Designing a minibinder for ribosome-binding factor A

The target is ribosome-binding factor A: MTYQYKKPPTNRQLKVSELIKQEMAMIFAKGEIFLPELEKIPVTVTDVKISADLKISTIFINPLDDKIDKDLIKALNILAPEYRKKISNRINLKFSPQIRFQIDKFIDEKINIEKLFDKVNAN

The starting binder is: HLSKKEREKRRKFIRMANITQDKGRRLKMQGKVKLFEKASVELLKYLKENFGPTKKEILEHVKGIEEILGYPLKGYEYLLN

Predicted complex (target, then binder):
Amino acid sequence: MTYQYKKPPTNRQLKVSELIKQEMAMIFAKGEIFLPELEKIPVTVTDVKISADLKISTIFINPLDDKIDKDLIKALNILAPEYRKKISNRINLKFSPQIRFQIDKFIDEKINIEKLFDKVNAN
Amino acid sequence: HLSKKEREKRRKFIRMANITQDKGRRLKMQGKVKLFEKASVELLKYLKENFGPTKKEILEHVKGIEEILGYPLKGYEYLLN
Repeated sequence: MTYQYKKPPTNRQLKVSELIKQEMAMIFAKGEIFLPELEKIPVTVTDVKISADLKISTIFINPLDDKIDKDLIKALNILAPEYRKKISNRINLKFSPQIRFQIDKFIDEKINIEKLFDKVNAN
Repeated sequence: HLSKKEREKRRKFIRMANITQDKGRRLKMQGKVKLFEKASVELLKYLKENFGPTKKEILEHVKGIEEILGYPLKGYEYLLN
């Protein structure tokens, strides 16, 4: 009949996902891992979700630049261990989650919610 | 019973409701749950007007909001008619 609401994340999942999001955004902004496909392509992280067991972190990438395609995502996933290593060194976590990258399929909805929230709270 | 377009609108409502609740949980972590409360009814009004959710879908979203707030949400009941 309808989509089901997702099980909400725990506070620990939220805290770890926000830390990973901040550090991953920094790694992309500073070009800390060399990848020729990333030269002159600004990669934006739109969301990070971590599994309930904290073992797998999914990094969602803004698809609005048309150079962000399946081949770029594949290249990022080949380098995921290097990204994991950088994250592990910066975040004091006992177990570093595996990193995987995906296109953010719902970026338009996320942008719309942010705009609506800003309008309502700007009154 | 529902057309393809109507089913897509209903799917969009649930997706946007989930995104709204994700934002609410992050605001709660920042100590800003009252900003989320302030916006919740007006955002729900917008989502209802644009995506045509059922009464059950609205109530499930409100239930999610109330779990984030830790207290009952007020002012939404007119949206159930």

Nothing here is measured; all structures and outcomes are computed predictions.

The first step swaps binder lysine 12 to leucine, glutamate 42 to arginine and tyrosine 46 to isoleucine. The original residues respectively graze target Glu109, rest on Val120 and rest on Leu116. Is binding increased, decreased or unchanged?

Prediction: Decreased, so the starting design remains the reference, the best so far, on which each step builds. The new residues keep the same partners, while binder Arg15 loses its salt bridge to target Glu109. No single cause stands out.

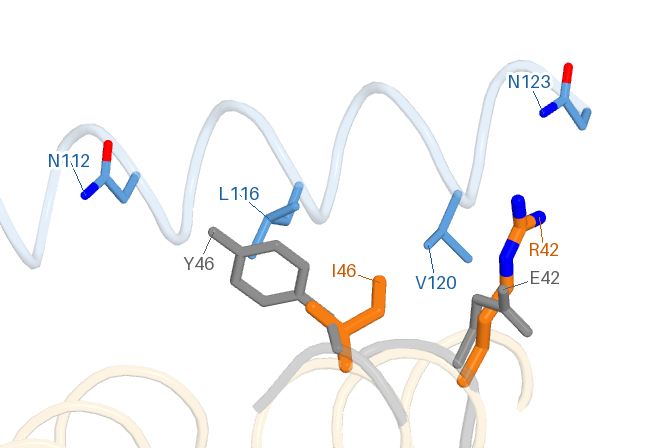
Tyrosine 46 to isoleucine and glutamate 42 to arginine (old side chains gray, new orange), with target Asn112, Leu116, Val120 and Asn123 (blue). In every panel, a dashed line is a polar contact in that particular model; only those that persist from model to model count as bonds in the text.

Binder Ala17 and Glu60 lie against target Tyr5, which Gln21 only brushes. Is changing alanine 17 to aspartate, glutamine 21 to aspartate and glutamate 60 to isoleucine a help, a hindrance or neither?

Prediction: A major hindrance, and the reference stands. The binder cannot be placed reliably. A charge at position 17 may be poorly tolerated against an aromatic ring.

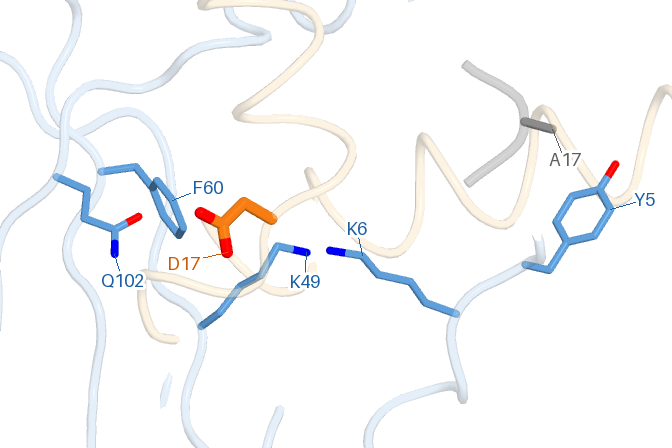
Alanine 17 to aspartate, overlaid on the reference pose, near target Tyr5, Lys6 and Lys49.

Binder Phe13 skims target Tyr5, Lys38 skims the area around Val120, and Glu60 leans on Tyr5. Is swapping phenylalanine 13 to leucine, lysine 38 to phenylalanine and glutamate 60 to aspartate favourable or unfavourable?

Prediction: Unfavourable, and the swaps are dropped. Asp60 meets target Tyr3 and makes a backbone hydrogen bond with Tyr5, but binder Ile14 and Ala17 leave that ring. The lost packing may outweigh the gains.

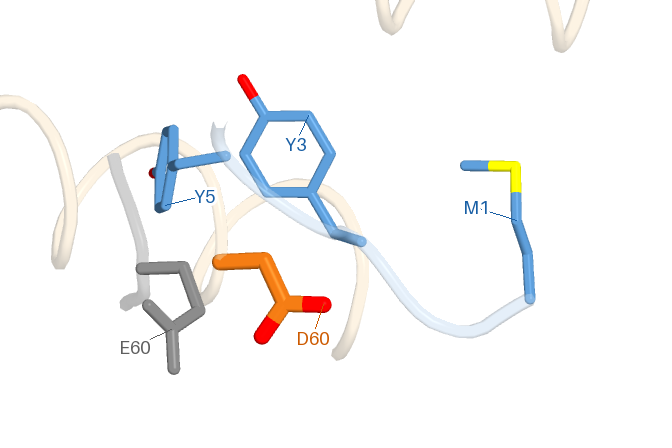
Glutamate 60 to aspartate, with target Met1, Tyr3 and Tyr5.

Binder Lys12 and Gln21 lightly touch target Glu109 and Tyr5, while Ala39 sits against Phe117 and Val120. Changing lysine 12 to glutamate, glutamine 21 to arginine and alanine 39 to methionine would impair recognition. True?

Prediction: True, severely; the reference stays. Glu12 brings like charge near target Glu109, Arg21 finds no lasting partner, and Met39 keeps alanine's neighbours. Repulsion and crowding are plausible causes.

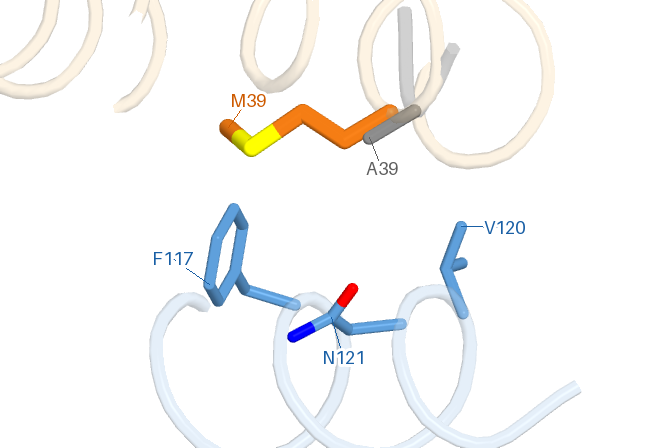
Alanine 39 to methionine, with target Phe117, Val120 and Asn121.

Binder Lys12 grazes target Glu109, Ala39 meets Phe117 and Val120, and Glu57 has a backbone hydrogen bond with Tyr5. Which way, if any, do lysine 12 to tyrosine, alanine 39 to valine and glutamate 57 to tyrosine move binding?

Prediction: Downward, so none is kept. Tyr12 settles against target Glu109 and the other contacts persist. Contacts do not explain the decline, though branched valine generally suits a helix less than alanine does.

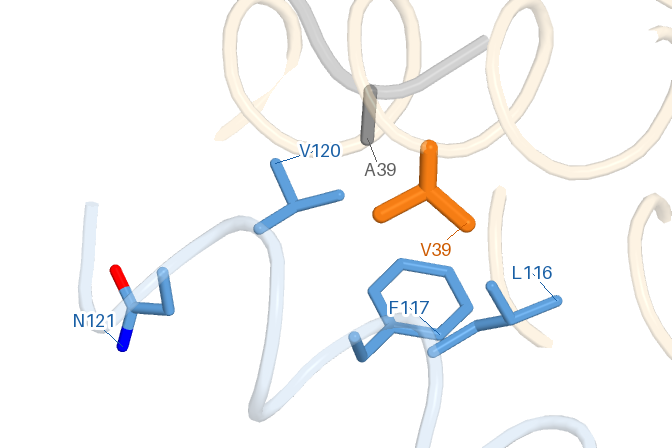
Alanine 39 to valine, with target Leu116, Phe117, Val120 and Asn121.

Binder Arg10 brushes target Met1, Arg11 lies on Tyr3, and Arg15 touches Phe106 while pairing with Glu109. Do arginine 10 to alanine, arginine 11 to glycine and arginine 15 to glutamate leave binding increased, decreased or unchanged?

Prediction: Decreased; the reference holds. Ala10 and Gly11 make no stable contact, and Glu15 keeps only target Phe106. Flexible glycine may also loosen the binder's first helix.

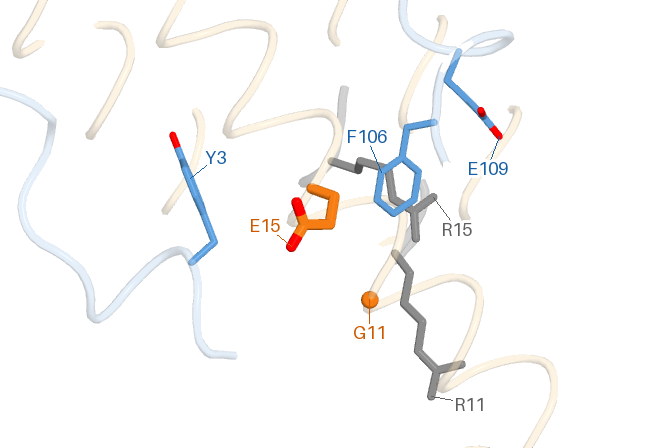
Arginine 15 to glutamate and arginine 11 to glycine, with target Tyr3, Phe106 and Glu109.

Binder Asp22 forms a salt bridge with target Lys49, Arg25 covers Pro8, Pro9 and Leu14, and Gly64 has no regular partner. What is the verdict on aspartate 22 to tyrosine, arginine 25 to tyrosine and glycine 64 to histidine?

Prediction: A help, and all three enter the reference. Tyr22 lies across target Pro9, Leu14 and Lys49, Tyr25 covers both prolines, and His64 reaches Tyr5. Binder Asn18 also gains a hydrogen bond to the target's Gln4 backbone. Flat rings suit proline and leucine surfaces, which probably repays the lost salt bridge, though no swap can be credited alone.

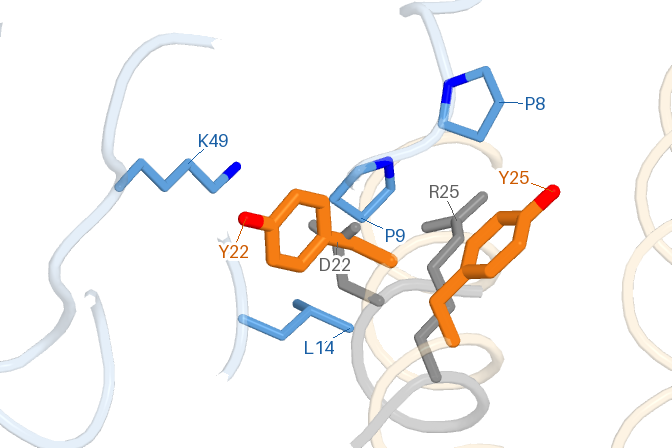
Arginine 25 to tyrosine and aspartate 22 to tyrosine, with target Pro8, Pro9, Leu14 and Lys49.

Binder Arg11 and Glu42 rest on target Tyr3 and Val120, and Glu57 has its backbone bond with Tyr5. Are arginine 11 to tyrosine, glutamate 42 to aspartate and glutamate 57 to arginine favourable or unfavourable together?

Prediction: Unfavourable, and they are set aside. Tyr11 retains target Tyr3, but the shorter Asp42 scarcely reaches Val120 and Arg57 loses contact. A thinner interface may be the reason.

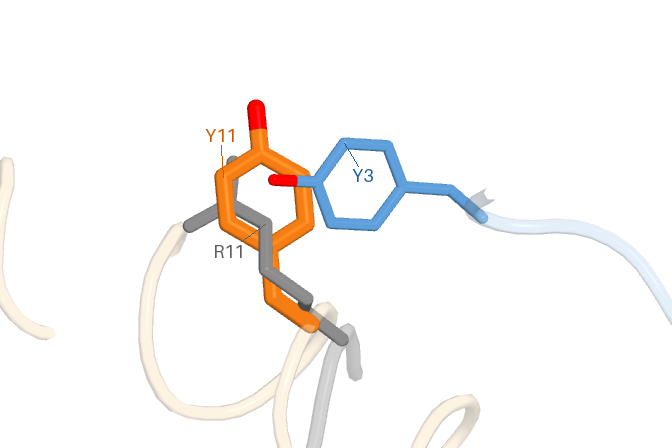
Arginine 11 to tyrosine, with target Tyr3.

Binder Lys12 touches target Glu109, Asn18 hydrogen-bonds to the Gln4 and Lys6 backbone, and Tyr22 covers Pro9, Leu14 and Lys49. Is it true that lysine 12 to asparagine, asparagine 18 to tyrosine and tyrosine 22 to glutamate would impair recognition?

Prediction: True, so the reference stays. Asn12 hardly meets target Glu109, Tyr18 loses the bond to Lys6, and Glu22 sits near the negative Asp47. Trading ring packing for repulsion probably contributes.

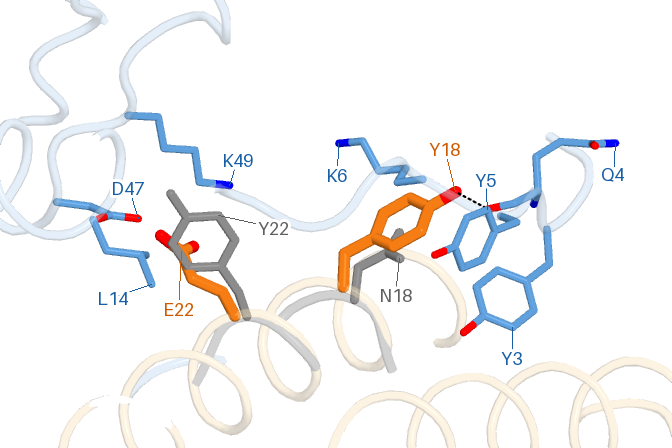
Asparagine 18 to tyrosine and tyrosine 22 to glutamate, with target Gln4, Lys6, Asp47 and Lys49.

Binder Arg11 meets target Tyr3, Asn18 holds the Gln4 and Lys6 backbone, and Tyr25 spans Pro8 and Pro9. In what direction do arginine 11 to methionine, asparagine 18 to histidine and tyrosine 25 to methionine move binding?

Prediction: Downward; nothing carries forward. Met11 disengages, His18 loses both hydrogen bonds, and Met25 keeps only target Pro9. Asparagine's compact amide seems to fit this stretch of backbone better than a ring.

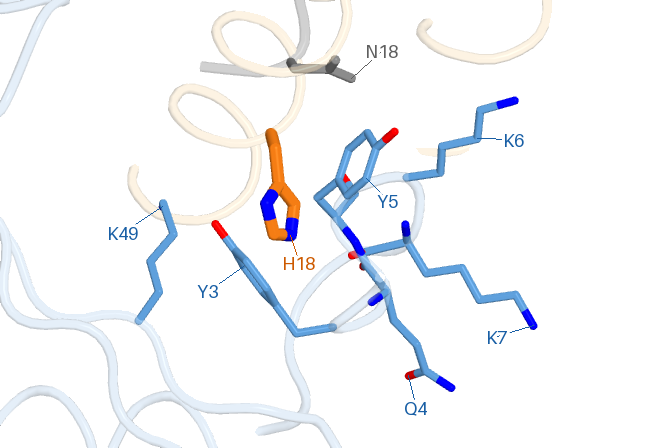
Asparagine 18 to histidine, with target Gln4, Tyr5, Lys6 and Lys7.

Binder Ile14 contacts target Tyr3 and Tyr5, Leu43 contacts Ile113 and Leu116, and His61 meets Tyr5 through packing and a backbone hydrogen bond. Do isoleucine 14 to phenylalanine, leucine 43 to phenylalanine and histidine 61 to threonine increase binding, decrease it or neither?

Prediction: They increase it, and this becomes the reference. Phe14 spans target Tyr3, Gln4 and Tyr5, Phe43 keeps leucine's partners, and Thr61 touches and hydrogen-bonds to Tyr5. The larger rings plausibly bury more surface.

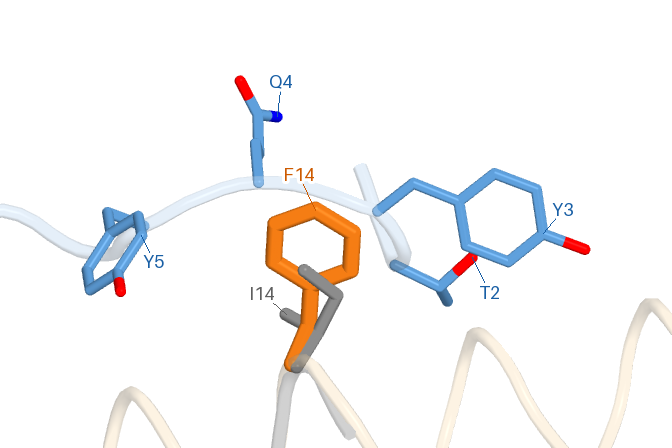
Isoleucine 14 to phenylalanine, with target Thr2, Tyr3, Gln4 and Tyr5.

Binder Arg11 now touches target Thr2, Asn18 bonds to Gln4 and Lys6, and Ala39 faces Phe117 and Val120. Would arginine 11 to glutamate, asparagine 18 to glutamine and alanine 39 to arginine help or hinder?

Prediction: They hinder greatly and are discarded. No dependable arrangement emerges. Arginine may overfill alanine's nonpolar site, and the longer glutamine may misplace its amide.

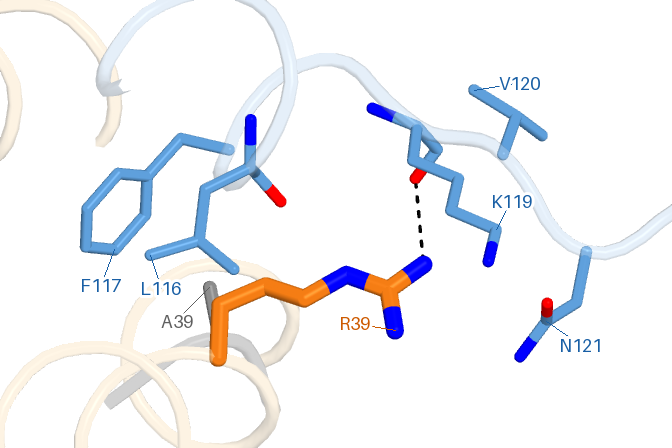
Alanine 39 to arginine, with target Leu116, Phe117, Lys119 and Val120.

Binder Arg7 skims target Tyr3, Arg11 meets Thr2, and Arg15 lies along Phe106 and Glu109, salt-bridging the latter. Is changing arginine 7 to valine, arginine 11 to glutamine and arginine 15 to valine favourable or unfavourable?

Prediction: Neither; it looks neutral, and the reference is retained. Val7 still skims target Tyr3, Gln11 rests on it, and Val15 packs against Phe106 and Glu109. The salt bridge therefore seems dispensable.

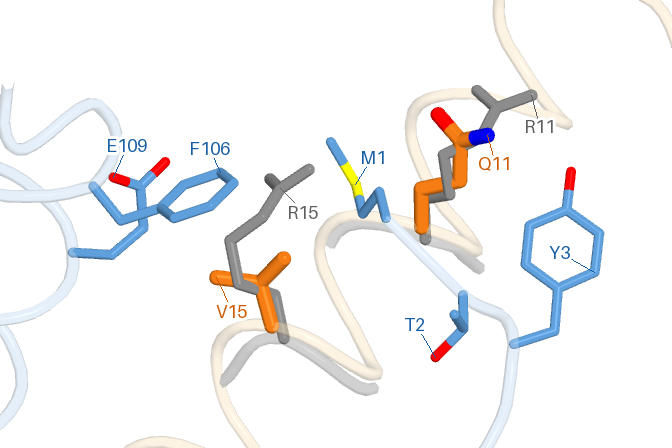
Arginine 15 to valine and arginine 11 to glutamine, with target Thr2, Tyr3, Phe106 and Glu109.

Binder Gln21 brushes target Tyr5, Lys6 and Pro8, Arg26 pairs with Asp47, and Phe43 rests on Ile113 and Leu116. Swapping glutamine 21 to phenylalanine, arginine 26 to asparagine and phenylalanine 43 to tyrosine would impair recognition. True?

Prediction: True, and the reference stands. Phe21 settles on target Tyr5 and Tyr43 keeps both neighbours, but Asn26 cannot form the salt bridge and binder Thr61 loses its hydrogen bond. Those polar losses may be responsible.

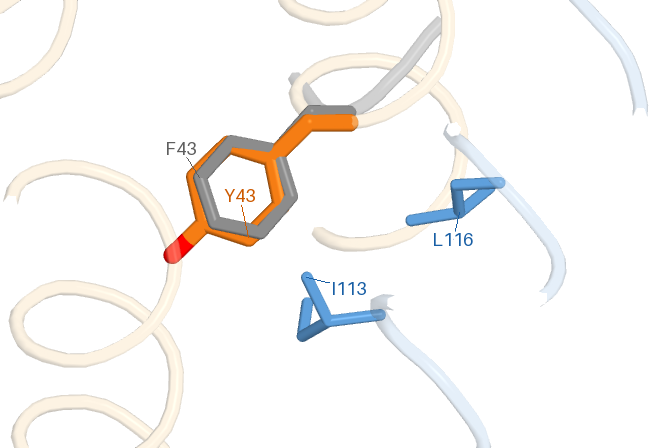
Phenylalanine 43 to tyrosine, with target Ile113 and Leu116.

Binder Phe14 covers target Tyr3 through Tyr5, while Met16 and Ile19 share target Glu109 and Ile113, with Ile19 also reaching Lys110. Which way do phenylalanine 14 to asparagine, methionine 16 to valine and isoleucine 19 to histidine move binding?

Prediction: Downward, so they are dropped. Val16 keeps its partners, Asn14 hydrogen-bonds to the target's Gln4 backbone, and His19 to target Glu114. These bonds apparently cannot replace nonpolar packing.

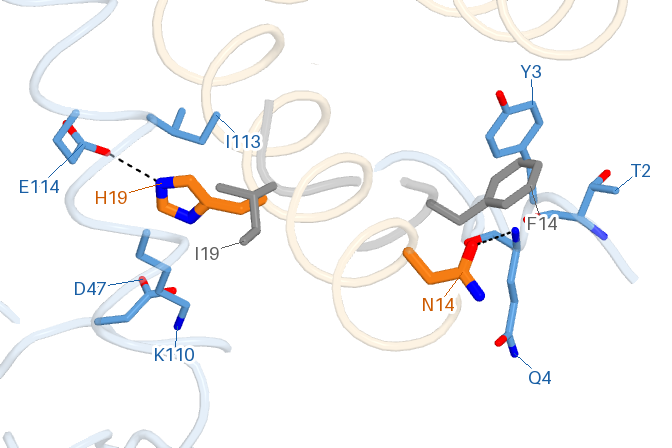
Isoleucine 19 to histidine and phenylalanine 14 to asparagine, with target Gln4, Lys110, Ile113 and Glu114.

Binder Ile19 nestles among target Glu109, Lys110 and Ile113, Leu27 meets Phe117, and Glu60 meets Tyr5. After isoleucine 19 to valine, leucine 27 to phenylalanine and glutamate 60 to glutamine, is binding increased, decreased or unchanged?

Prediction: Sharply decreased; the reference holds. The swaps look conservative, yet the complex is too uncertain for contacts to explain the loss.

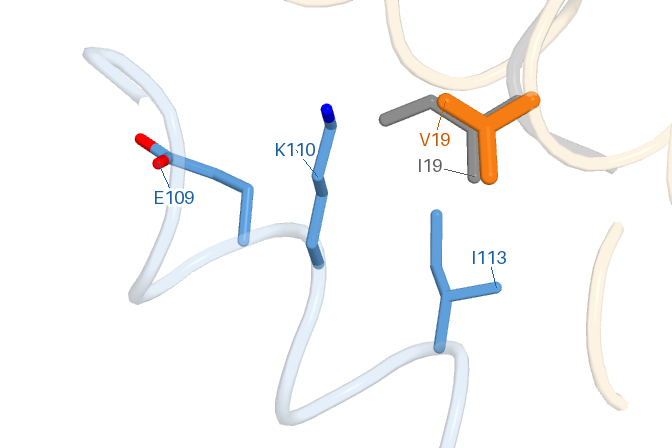
Isoleucine 19 to valine, with target Glu109, Lys110 and Ile113.

Binder Arg11 touches target Thr2, Tyr22 covers Pro9, Leu14 and Lys49, and His64 touches Tyr5. Are arginine 11 to glutamate, tyrosine 22 to aspartate and histidine 64 to asparagine a help, a hindrance or neither?

Prediction: A hindrance, and the set is rejected. Glu11 meets target Tyr3 and Asn64 keeps Tyr5. Asp22 regains its salt bridge with target Lys49 but lies near Asp47, again suggesting that a ring suits this site better than an acid.

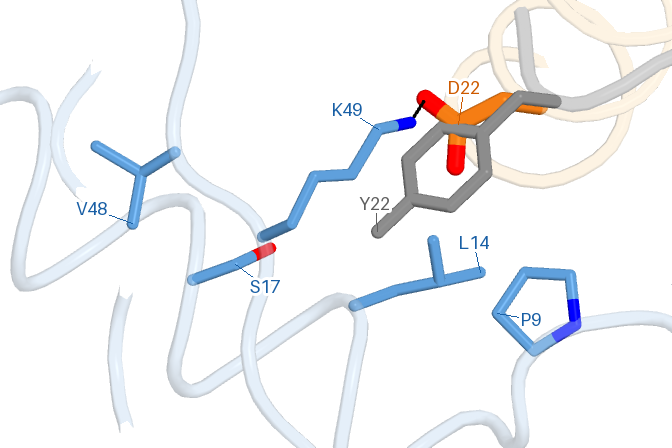
Tyrosine 22 to aspartate, with target Pro9, Leu14 and Lys49.

Binder Arg11 touches target Thr2, Val33 has no consistent partner, and Thr61 packs against and hydrogen-bonds to target Tyr5. Is swapping arginine 11 to glutamate, valine 33 to isoleucine and threonine 61 to asparagine favourable or unfavourable?

Prediction: Favourable, and all three join the reference. Glu11 contacts both target Thr2 and Tyr3, Ile33 stays off the interface, and Asn61 does what threonine did. Such small contact changes do not clearly explain the gain.

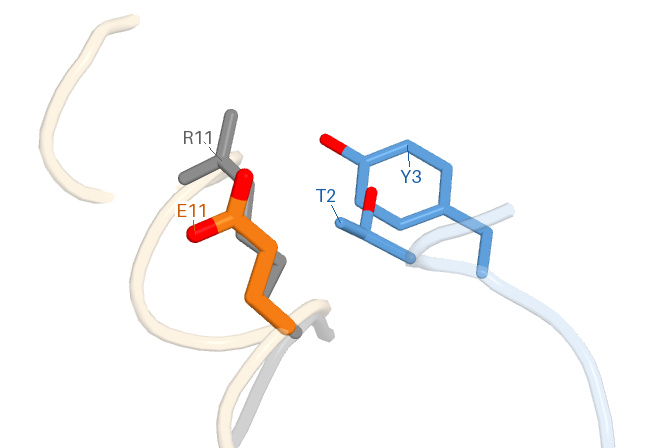
Arginine 11 to glutamate, with target Thr2 and Tyr3.

Binder Ala17 sits against target Tyr5, Tyr25 covers Pro8 and Pro9, and Glu57 grazes Tyr5. Is it true that alanine 17 to tyrosine, tyrosine 25 to alanine and glutamate 57 to serine would impair recognition?

Prediction: True, and by a wide margin, so the reference stays. The binder's placement becomes unreliable. Bulk at position 17 may crowd target Tyr5, while Ala25 would leave the prolines exposed.

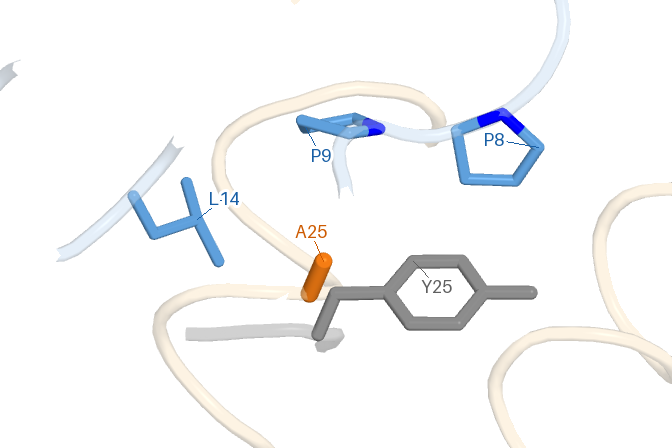
Tyrosine 25 to alanine, with target Pro8, Pro9 and Leu14.

The best design carries Glu11, Phe14, Tyr22, Tyr25, Ile33, Phe43, Asn61 and His64, and is predicted to bind far better than the start: HLSKKEREKREKFFRMANITQYKGYRLKMQGKIKLFEKASVEFLKYLKENFGPTKKEILENVKHIEEILGYPLKGYEYLLN

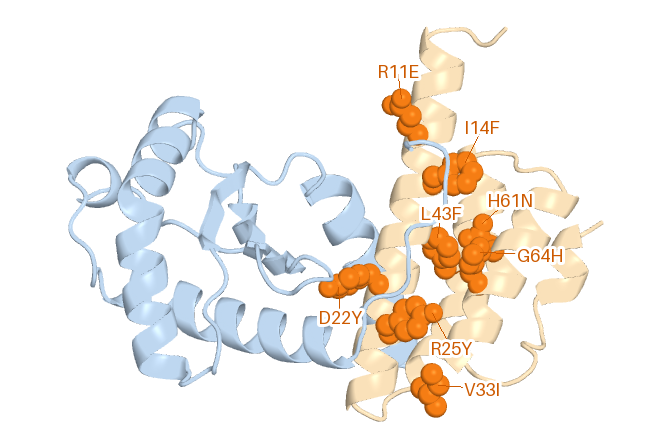
The final complex, with the target pale blue, the binder pale orange and the changed side chains as orange spheres.

What does this target want from a binder? The predictions favour aromatic cover near its N-terminus: binder Phe14 over target Tyr3 through Tyr5, Tyr25 over Pro8 and Pro9, and Tyr22 over Pro9, Leu14 and Lys49. Binder Ala17, Glu60, Asn61 and His64 surround target Tyr5, while Asn18 bonds to the neighbouring backbone. Nonpolar binder residues Met16, Ile19, Leu27, Ala39 and Phe43 cover the target helix bearing Ile113, Phe117 and Val120, and the positive Lys23 and Arg26 pair with target Glu114 and Asp47.

The predictions disfavour enlarging binder Ala17 or Ala39, putting an acid at 22, replacing Asn18 or Ile19, and removing the rings at 14 or 25. Positions 11 and 15 appear more forgiving. Since the swaps come in groups, each of these preferences remains an inference.